# Mutating a nanobody against the receptor-like kinase At3g14840

The starting design was a nanobody (VHH) modelled against a segment of At3g14840, a probable leucine-rich repeat receptor-like serine/threonine-protein kinase from rosids.

Target sequence: MTALTSLSIATNSFSGPIPKELGNLKELTMLAFGSNNFSGTLPPELGNLVKLKELYMDSCRFSGEIPSTFAKLTNMQLL

Starting design: QVQLVESVGGLVQPGDSLRLSCAASGPTDGIYFMAWFRQVPGKEREFVSHINTGGRTNYADSVEGRFTISRDSAKRTVYLQMNTLAPEDTAAYYCAAFYSHRPSSGMALLRWSWGQGTLVTVSS

All structures and binding effects described here came from computation, not measurement. Residues are numbered sequentially along each chain, without an antibody numbering scheme, and belong to the nanobody unless assigned to the target.

CDR3 supplied much of the interface. Its Leu110 and Trp112 made backbone hydrogen bonds with target Leu55 and Met76, respectively, while Phe98 lay against target Phe70 and Met76, and Arg102 formed a salt bridge with target Asp58. In CDR1, Tyr32 and Phe33 rested on target Ile66. In CDR2, Asn52 and Arg56 engaged target Glu65.

Each new design was made from, and compared with, the best one so far, called the template.

## Design 1: isoleucine in place of Leu109

With isoleucine in place of Leu109, predicted target binding diminished. The leucine had rested against Tyr56 on a target strand, but its isomer could not be placed with confidence, leaving no contacts to explain the loss. The starting design remained the template.

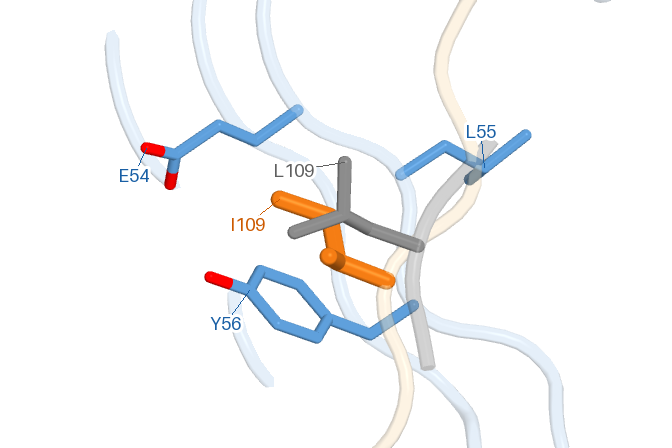
Isoleucine (orange) in place of Leu109 (gray), with target Glu54, Leu55 and Tyr56 in blue. Here and below, any dashes link polar atoms that lie close in one sampled model; a bond that most other predictions lack is treated as absent in the text.

## Design 2: isoleucine in place of His50

With isoleucine in place of His50, modelled engagement with the target faded. This CDR2 histidine had touched Ser68 in a target helix, and the mutant had no reliable pose. A small polar neighbor may suit histidine better than a hydrocarbon side chain. His50 stayed.

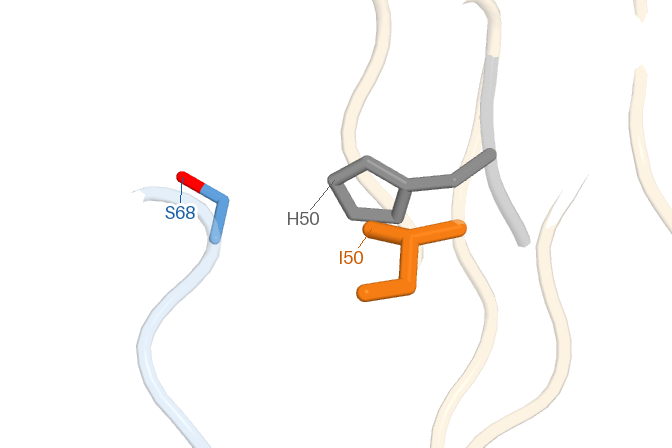
Isoleucine in place of His50, beside target Ser68.

## Design 3: lysine in place of Phe98

Lysine in place of Phe98 made for a worse predicted binder. The CDR3 ring had lain against target Phe70 and Met76, a hydrophobic patch where burying a charge would probably be costly. The mutant's placement was uncertain, and Phe98 was kept.

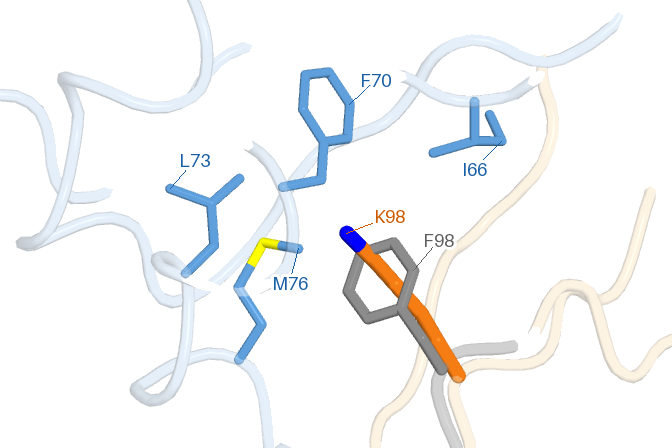
Lysine in place of Phe98, laid onto the earlier design's pose, with target Ile66, Phe70, Leu73 and Met76.

## Design 4: tyrosine in place of Trp112

The computed effect of tyrosine in place of Trp112 was a decrease in binding. The tryptophan had contacted target Ala71 and Thr74 and hydrogen-bonded to the target backbone at Leu73 and Met76. No dependable pose emerged for tyrosine, whose smaller ring may not span the same site. The template was unchanged.

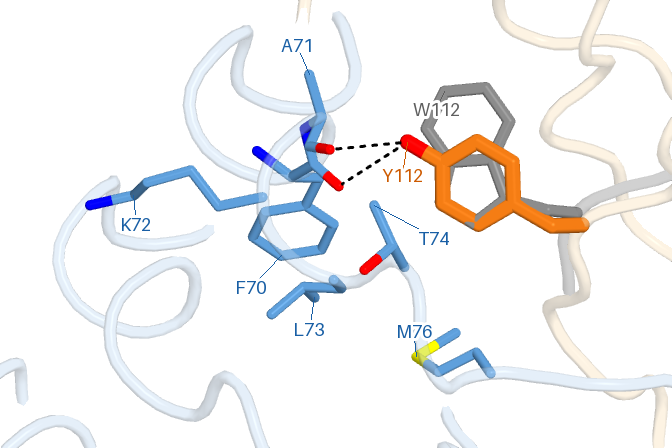
Tyrosine in place of Trp112, near target Ala71, Leu73, Thr74 and Met76.

## Design 5: tryptophan in place of Leu110

Predicted binding with tryptophan in place of Leu110 was far stronger. The leucine had sat among target Leu55, Met57, Phe70 and Met76. Tryptophan kept the backbone hydrogen bond to target Leu55, packed against target Met57 and Ile66, and added a hydrogen bond to target Asp58. An indole offers both a broad nonpolar face and a hydrogen-bond donor, which plausibly suits a hydrophobic site with an acidic rim.

Elsewhere, Tyr32 gained contact with target Glu65 and a hydrogen bond to the backbone of target Ile66. Leu109 reached target Glu54, while Arg111 lost its packing against target Gln77. This design became the template.

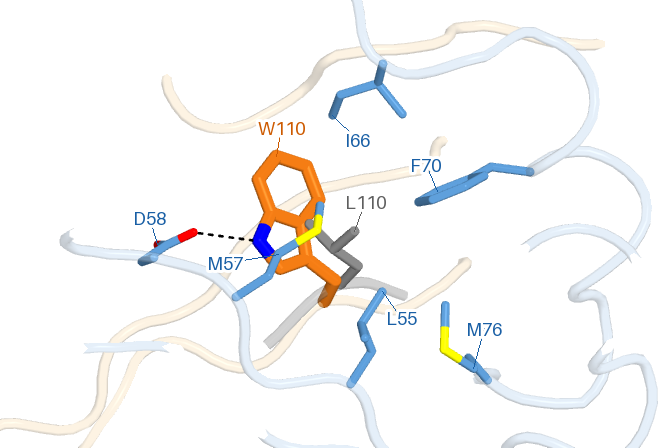
Tryptophan in place of Leu110, among target Leu55, Met57, Asp58, Ile66, Phe70 and Met76.

## Design 6: isoleucine in place of Leu109

Isoleucine in place of Leu109, now next to Trp110, enhanced predicted binding. Both isomers touched target Glu54 and Tyr56, so the contacts did not explain the gain. The same mutation had been unfavorable beside Leu110, which shows how a result can depend on a neighboring residue. Ile109 joined Trp110 in the template.

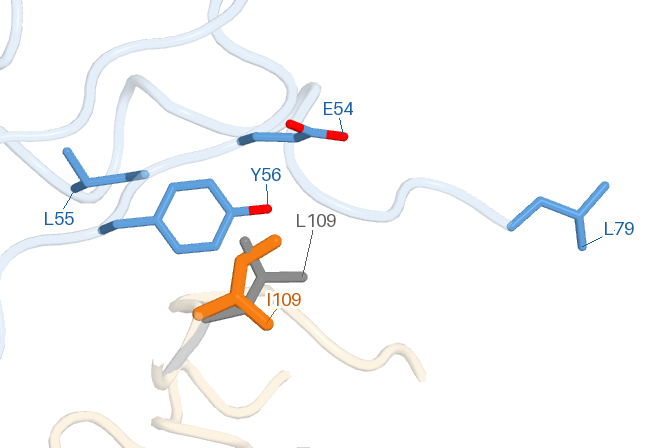
Isoleucine in place of Leu109, with target Glu54, Leu55, Tyr56 and Leu79.

## Design 7: isoleucine in place of Phe33

With isoleucine in place of Phe33, modelled engagement fell sharply. The CDR1 ring had leaned on Ile66 in a target loop, and a shorter, branched side chain may have filled that space poorly. The mutant could not be positioned reliably and was dropped.

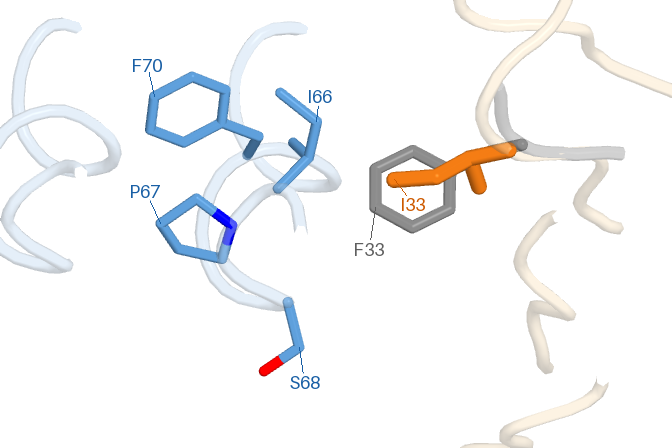
Isoleucine in place of Phe33, near target Ile66, Pro67, Ser68 and Phe70.

## Design 8: isoleucine in place of Tyr32

Isoleucine in place of Tyr32 made for a far worse predicted binder. The tyrosine had both touched target Ile66 and hydrogen-bonded to its backbone. Isoleucine's side chain cannot make that bond, a possible reason why no convincing pose emerged. Tyr32 stayed.

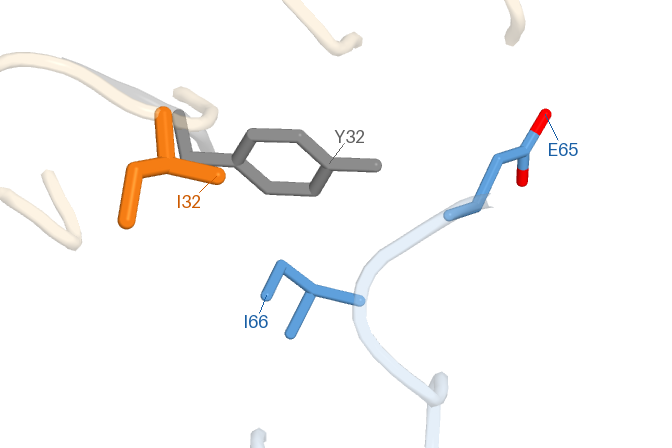
Isoleucine in place of Tyr32, beside target Glu65 and Ile66.

## Design 9: glutamate in place of Arg56

Glutamate in place of Arg56 brought a large decrease in computed binding. The CDR2 arginine had lain along target Glu65 and formed a salt bridge with it. Reversing the charge probably turned attraction into repulsion, although the mutant's pose was too uncertain to show this. Arg56 was retained.

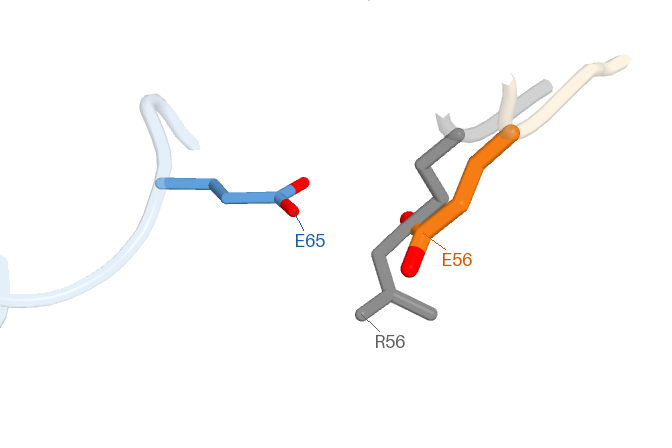
Glutamate in place of Arg56, with target Glu65.

## Design 10: leucine in place of Phe33

Binding with leucine in place of Phe33 was predicted to be far weaker. Leucine branches farther from the backbone than isoleucine, yet it too gave no trustworthy pose. Hydrophobicity alone apparently could not replace the ring against target Ile66, and the template stood.

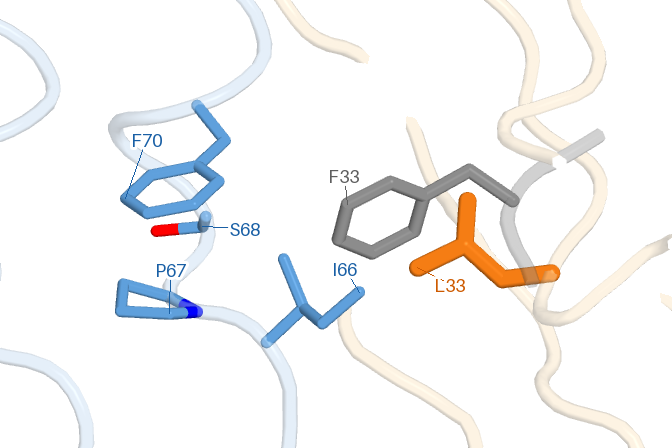
Leucine in place of Phe33, near target Ile66, Pro67, Ser68 and Phe70.

## Design 11: tyrosine in place of Ser100

Tyrosine in place of Ser100 greatly diminished predicted binding. The CDR3 serine had only grazed target Asp58, whereas tyrosine pressed against it and formed a hydrogen bond. However, Trp110 lost its own hydrogen bond to that aspartate, so the new contact may have displaced a more valuable one. Ser100 was kept.

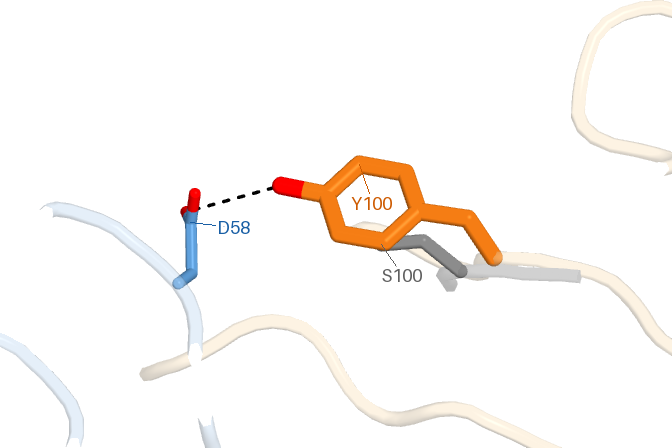
Tyrosine in place of Ser100, beside target Asp58.

## Design 12: phenylalanine in place of Trp112

With phenylalanine in place of Trp112, modelled engagement dropped steeply. In the template, tryptophan touched target Ala71 and hydrogen-bonded to the target backbone at Leu73 and Met76. Phenylalanine, like tyrosine earlier, left the pose unresolved, suggesting that the indole's size or its donor geometry mattered. Trp112 stayed.

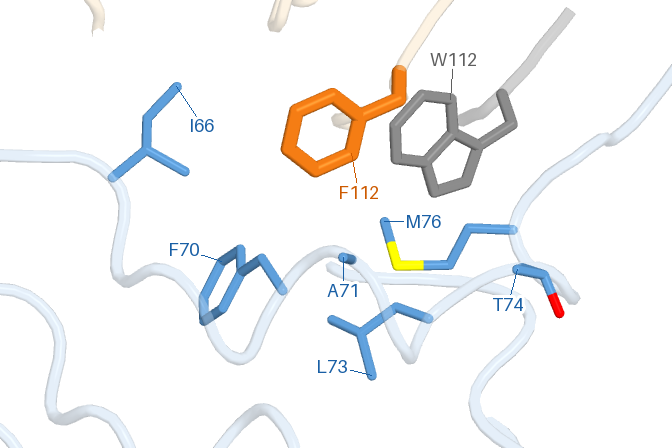
Phenylalanine in place of Trp112, near target Phe70, Ala71, Leu73, Thr74 and Met76.

## Design 13: threonine in place of Arg111

Threonine in place of Arg111 made for a better predicted binder. In this template the arginine rested against Gln77 in a target loop. Threonine instead hydrogen-bonded to that residue's backbone and touched target Leu78. On either side, Trp110 gained packing against target Leu55, while Trp112 lost its backbone hydrogen bond with target Met76. A short, beta-branched polar residue may have seated this stretch of CDR3 more comfortably. Thr111 was carried forward with Ile109 and Trp110.

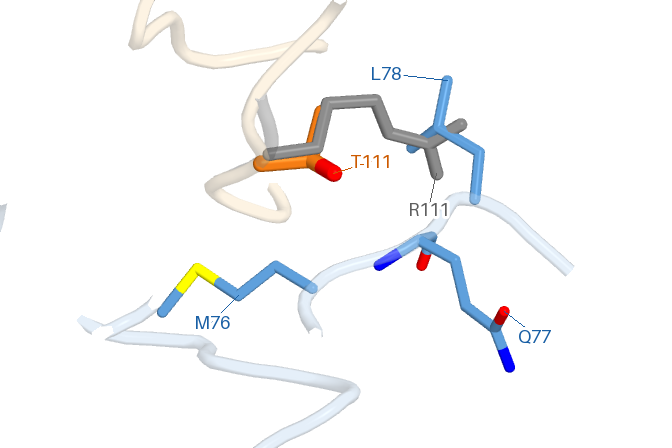
Threonine in place of Arg111, with target Met76, Gln77 and Leu78.

## Design 14: methionine in place of Phe33

The computed effect of methionine in place of Phe33 was a large loss of binding. Methionine still reached target Ile66, and Asn52 gained packing against target Glu65. But Tyr32 lost its contact with target Glu65 and its hydrogen bond to the backbone of target Ile66, and Ser100 lost the hydrogen bond it now made with target Asp58. The rigid ring may have supported the surrounding interface, and it stayed in the template.

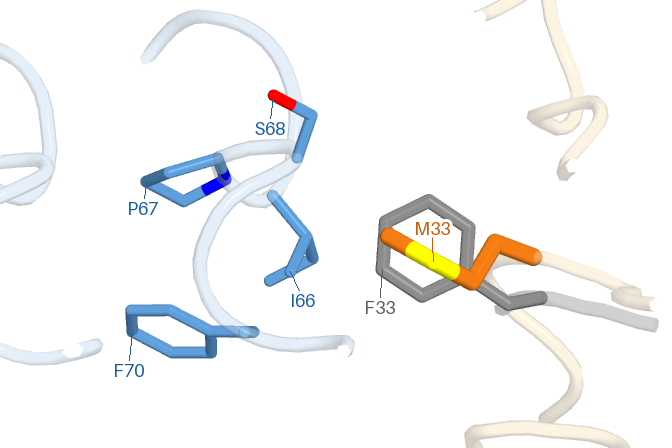
Methionine in place of Phe33, near target Ile66, Pro67, Ser68 and Phe70.

## Design 15: aspartate in place of Ser100

Predicted binding with aspartate in place of Ser100 was much weaker. Where serine had hydrogen-bonded to target Asp58, the mutation would probably bring like charges together. The mutant had no well-defined pose and was set aside.

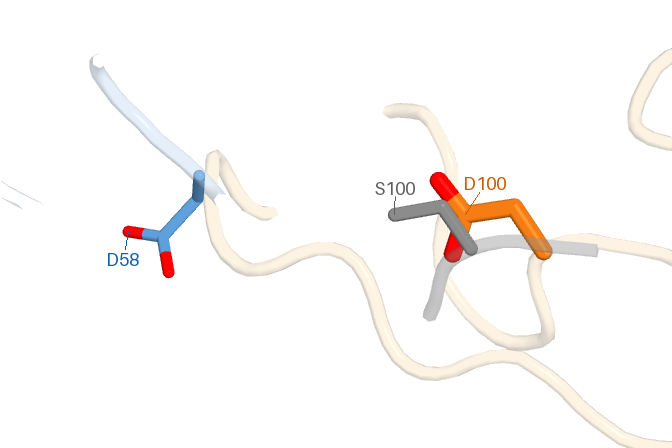
Aspartate in place of Ser100, beside target Asp58.

## Design 16: tyrosine in place of Thr111

Tyrosine in place of Thr111 sharply reduced predicted binding. Threonine's hydrogen bond to the backbone of target Gln77 and its contact with target Leu78 gave way to an uncertain pose. Since arginine had also fared worse than threonine, the site may prefer a compact residue. Thr111 remained.

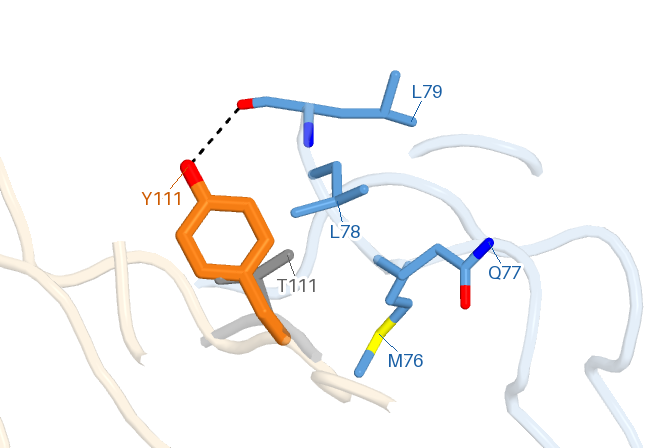
Tyrosine in place of Thr111, with target Met76, Gln77, Leu78 and Leu79.

## Design 17: leucine in place of Trp110

With leucine back in place of Trp110, modelled engagement weakened greatly. Leucine kept the backbone hydrogen bond to target Leu55 and still touched target Leu55 and Met57, but it reached neither Asp58 nor Ile66 of the target. Although Trp112 gained contact with target Thr74, Tyr32 and Ser100 lost their hydrogen bonds to the target. The reversal suggested that tryptophan still helped organize the wider interface, and Trp110 was kept.

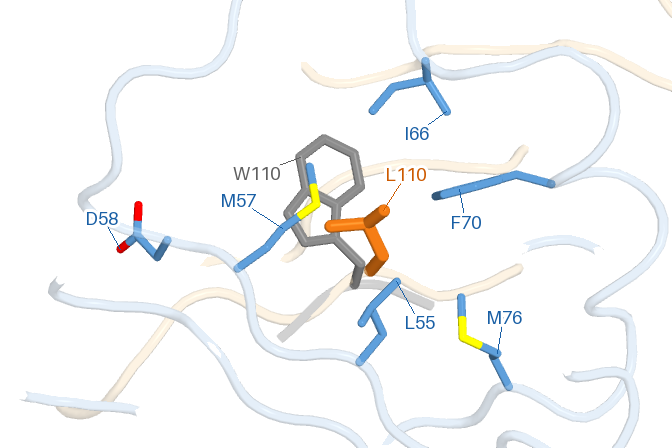
Leucine in place of Trp110, among target Leu55, Met57, Asp58, Ile66, Phe70 and Met76.

## Design 18: leucine in place of Tyr32

Leucine in place of Tyr32 made for a much poorer predicted binder. Tyrosine had covered target Glu65 and Ile66 and hydrogen-bonded to the latter's backbone. Like isoleucine, leucine gave no credible placement, perhaps for lack of the ring and its hydroxyl. The template did not change.

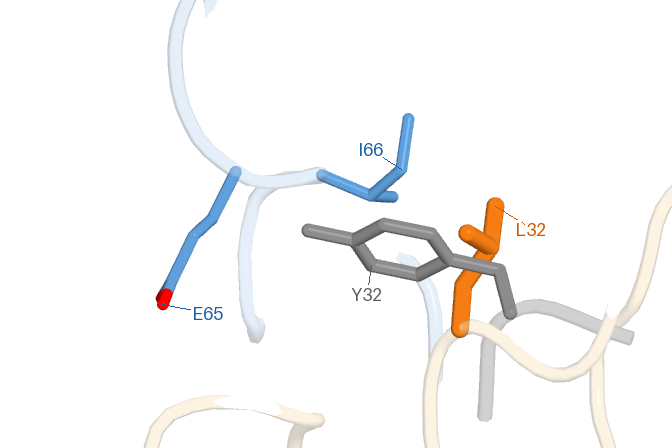
Leucine in place of Tyr32, beside target Glu65 and Ile66.

## Design 19: arginine in place of Tyr32

Arginine in place of Tyr32 produced a large decrease in computed binding. It touched target Ile66 but missed the hydrogen bond to its backbone and formed no salt bridge with target Glu65. Arg56 lost packing against that glutamate, and Trp110 lost contact with target Ile66. Trp112 gained contact with target Thr74 but lost a hydrogen bond to the backbone of target Phe70. A complementary charge seemingly could not replace tyrosine's fit, so Tyr32 stayed.

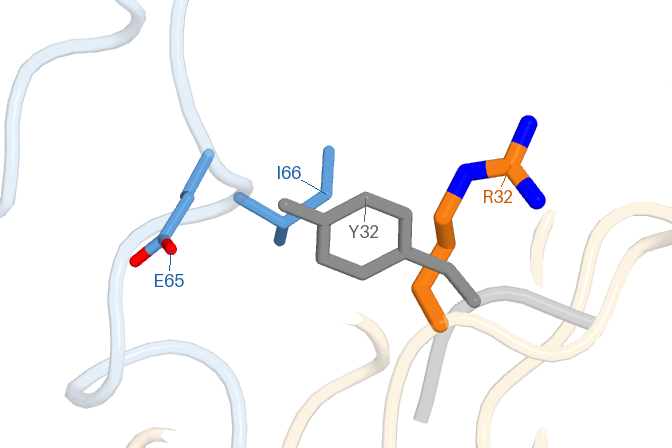
Arginine in place of Tyr32, beside target Glu65 and Ile66.

## The final design

Design 13 was the best overall, with isoleucine in place of Leu109, tryptophan in place of Leu110 and threonine in place of Arg111. It was predicted to bind far better than the starting design, and its interface was modelled with confidence.

Final sequence: QVQLVESVGGLVQPGDSLRLSCAASGPTDGIYFMAWFRQVPGKEREFVSHINTGGRTNYADSVEGRFTISRDSAKRTVYLQMNTLAPEDTAAYYCAAFYSHRPSSGMAIWTWSWGQGTLVTVSS

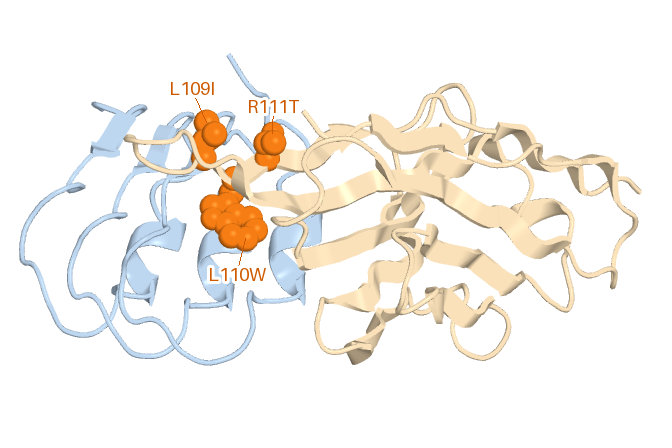
The whole final complex, with the target pale blue, the nanobody pale orange and the side chains that differ from the start as orange spheres.

## What this target wants from a binder

The predictions favored an interface built around CDR3 positions 109 to 112. Tryptophan at 110 gave the largest gain, apparently by combining hydrophobic packing with a hydrogen bond to target Asp58. Isoleucine was preferred to leucine at 109, against target Glu54 and Tyr56, but only with Trp110 present. Position 111 did best with a compact, polar threonine beside target Gln77 and Leu78, and position 112 with a tryptophan that hydrogen-bonded to the target backbone.

Around that core, the predictions favored aromatic Tyr32 and Phe33 over target Ile66, positive Arg56 opposite target Glu65, hydrophobic Phe98 against target Phe70 and Met76, polar His50 beside target Ser68, and small, neutral Ser100 beside target Asp58.

They argued against acidic residues facing target Asp58 or Glu65, a charge at 98, bulky side chains at 100 or 111, smaller rings at 112, and non-aromatic replacements at 32 or 33.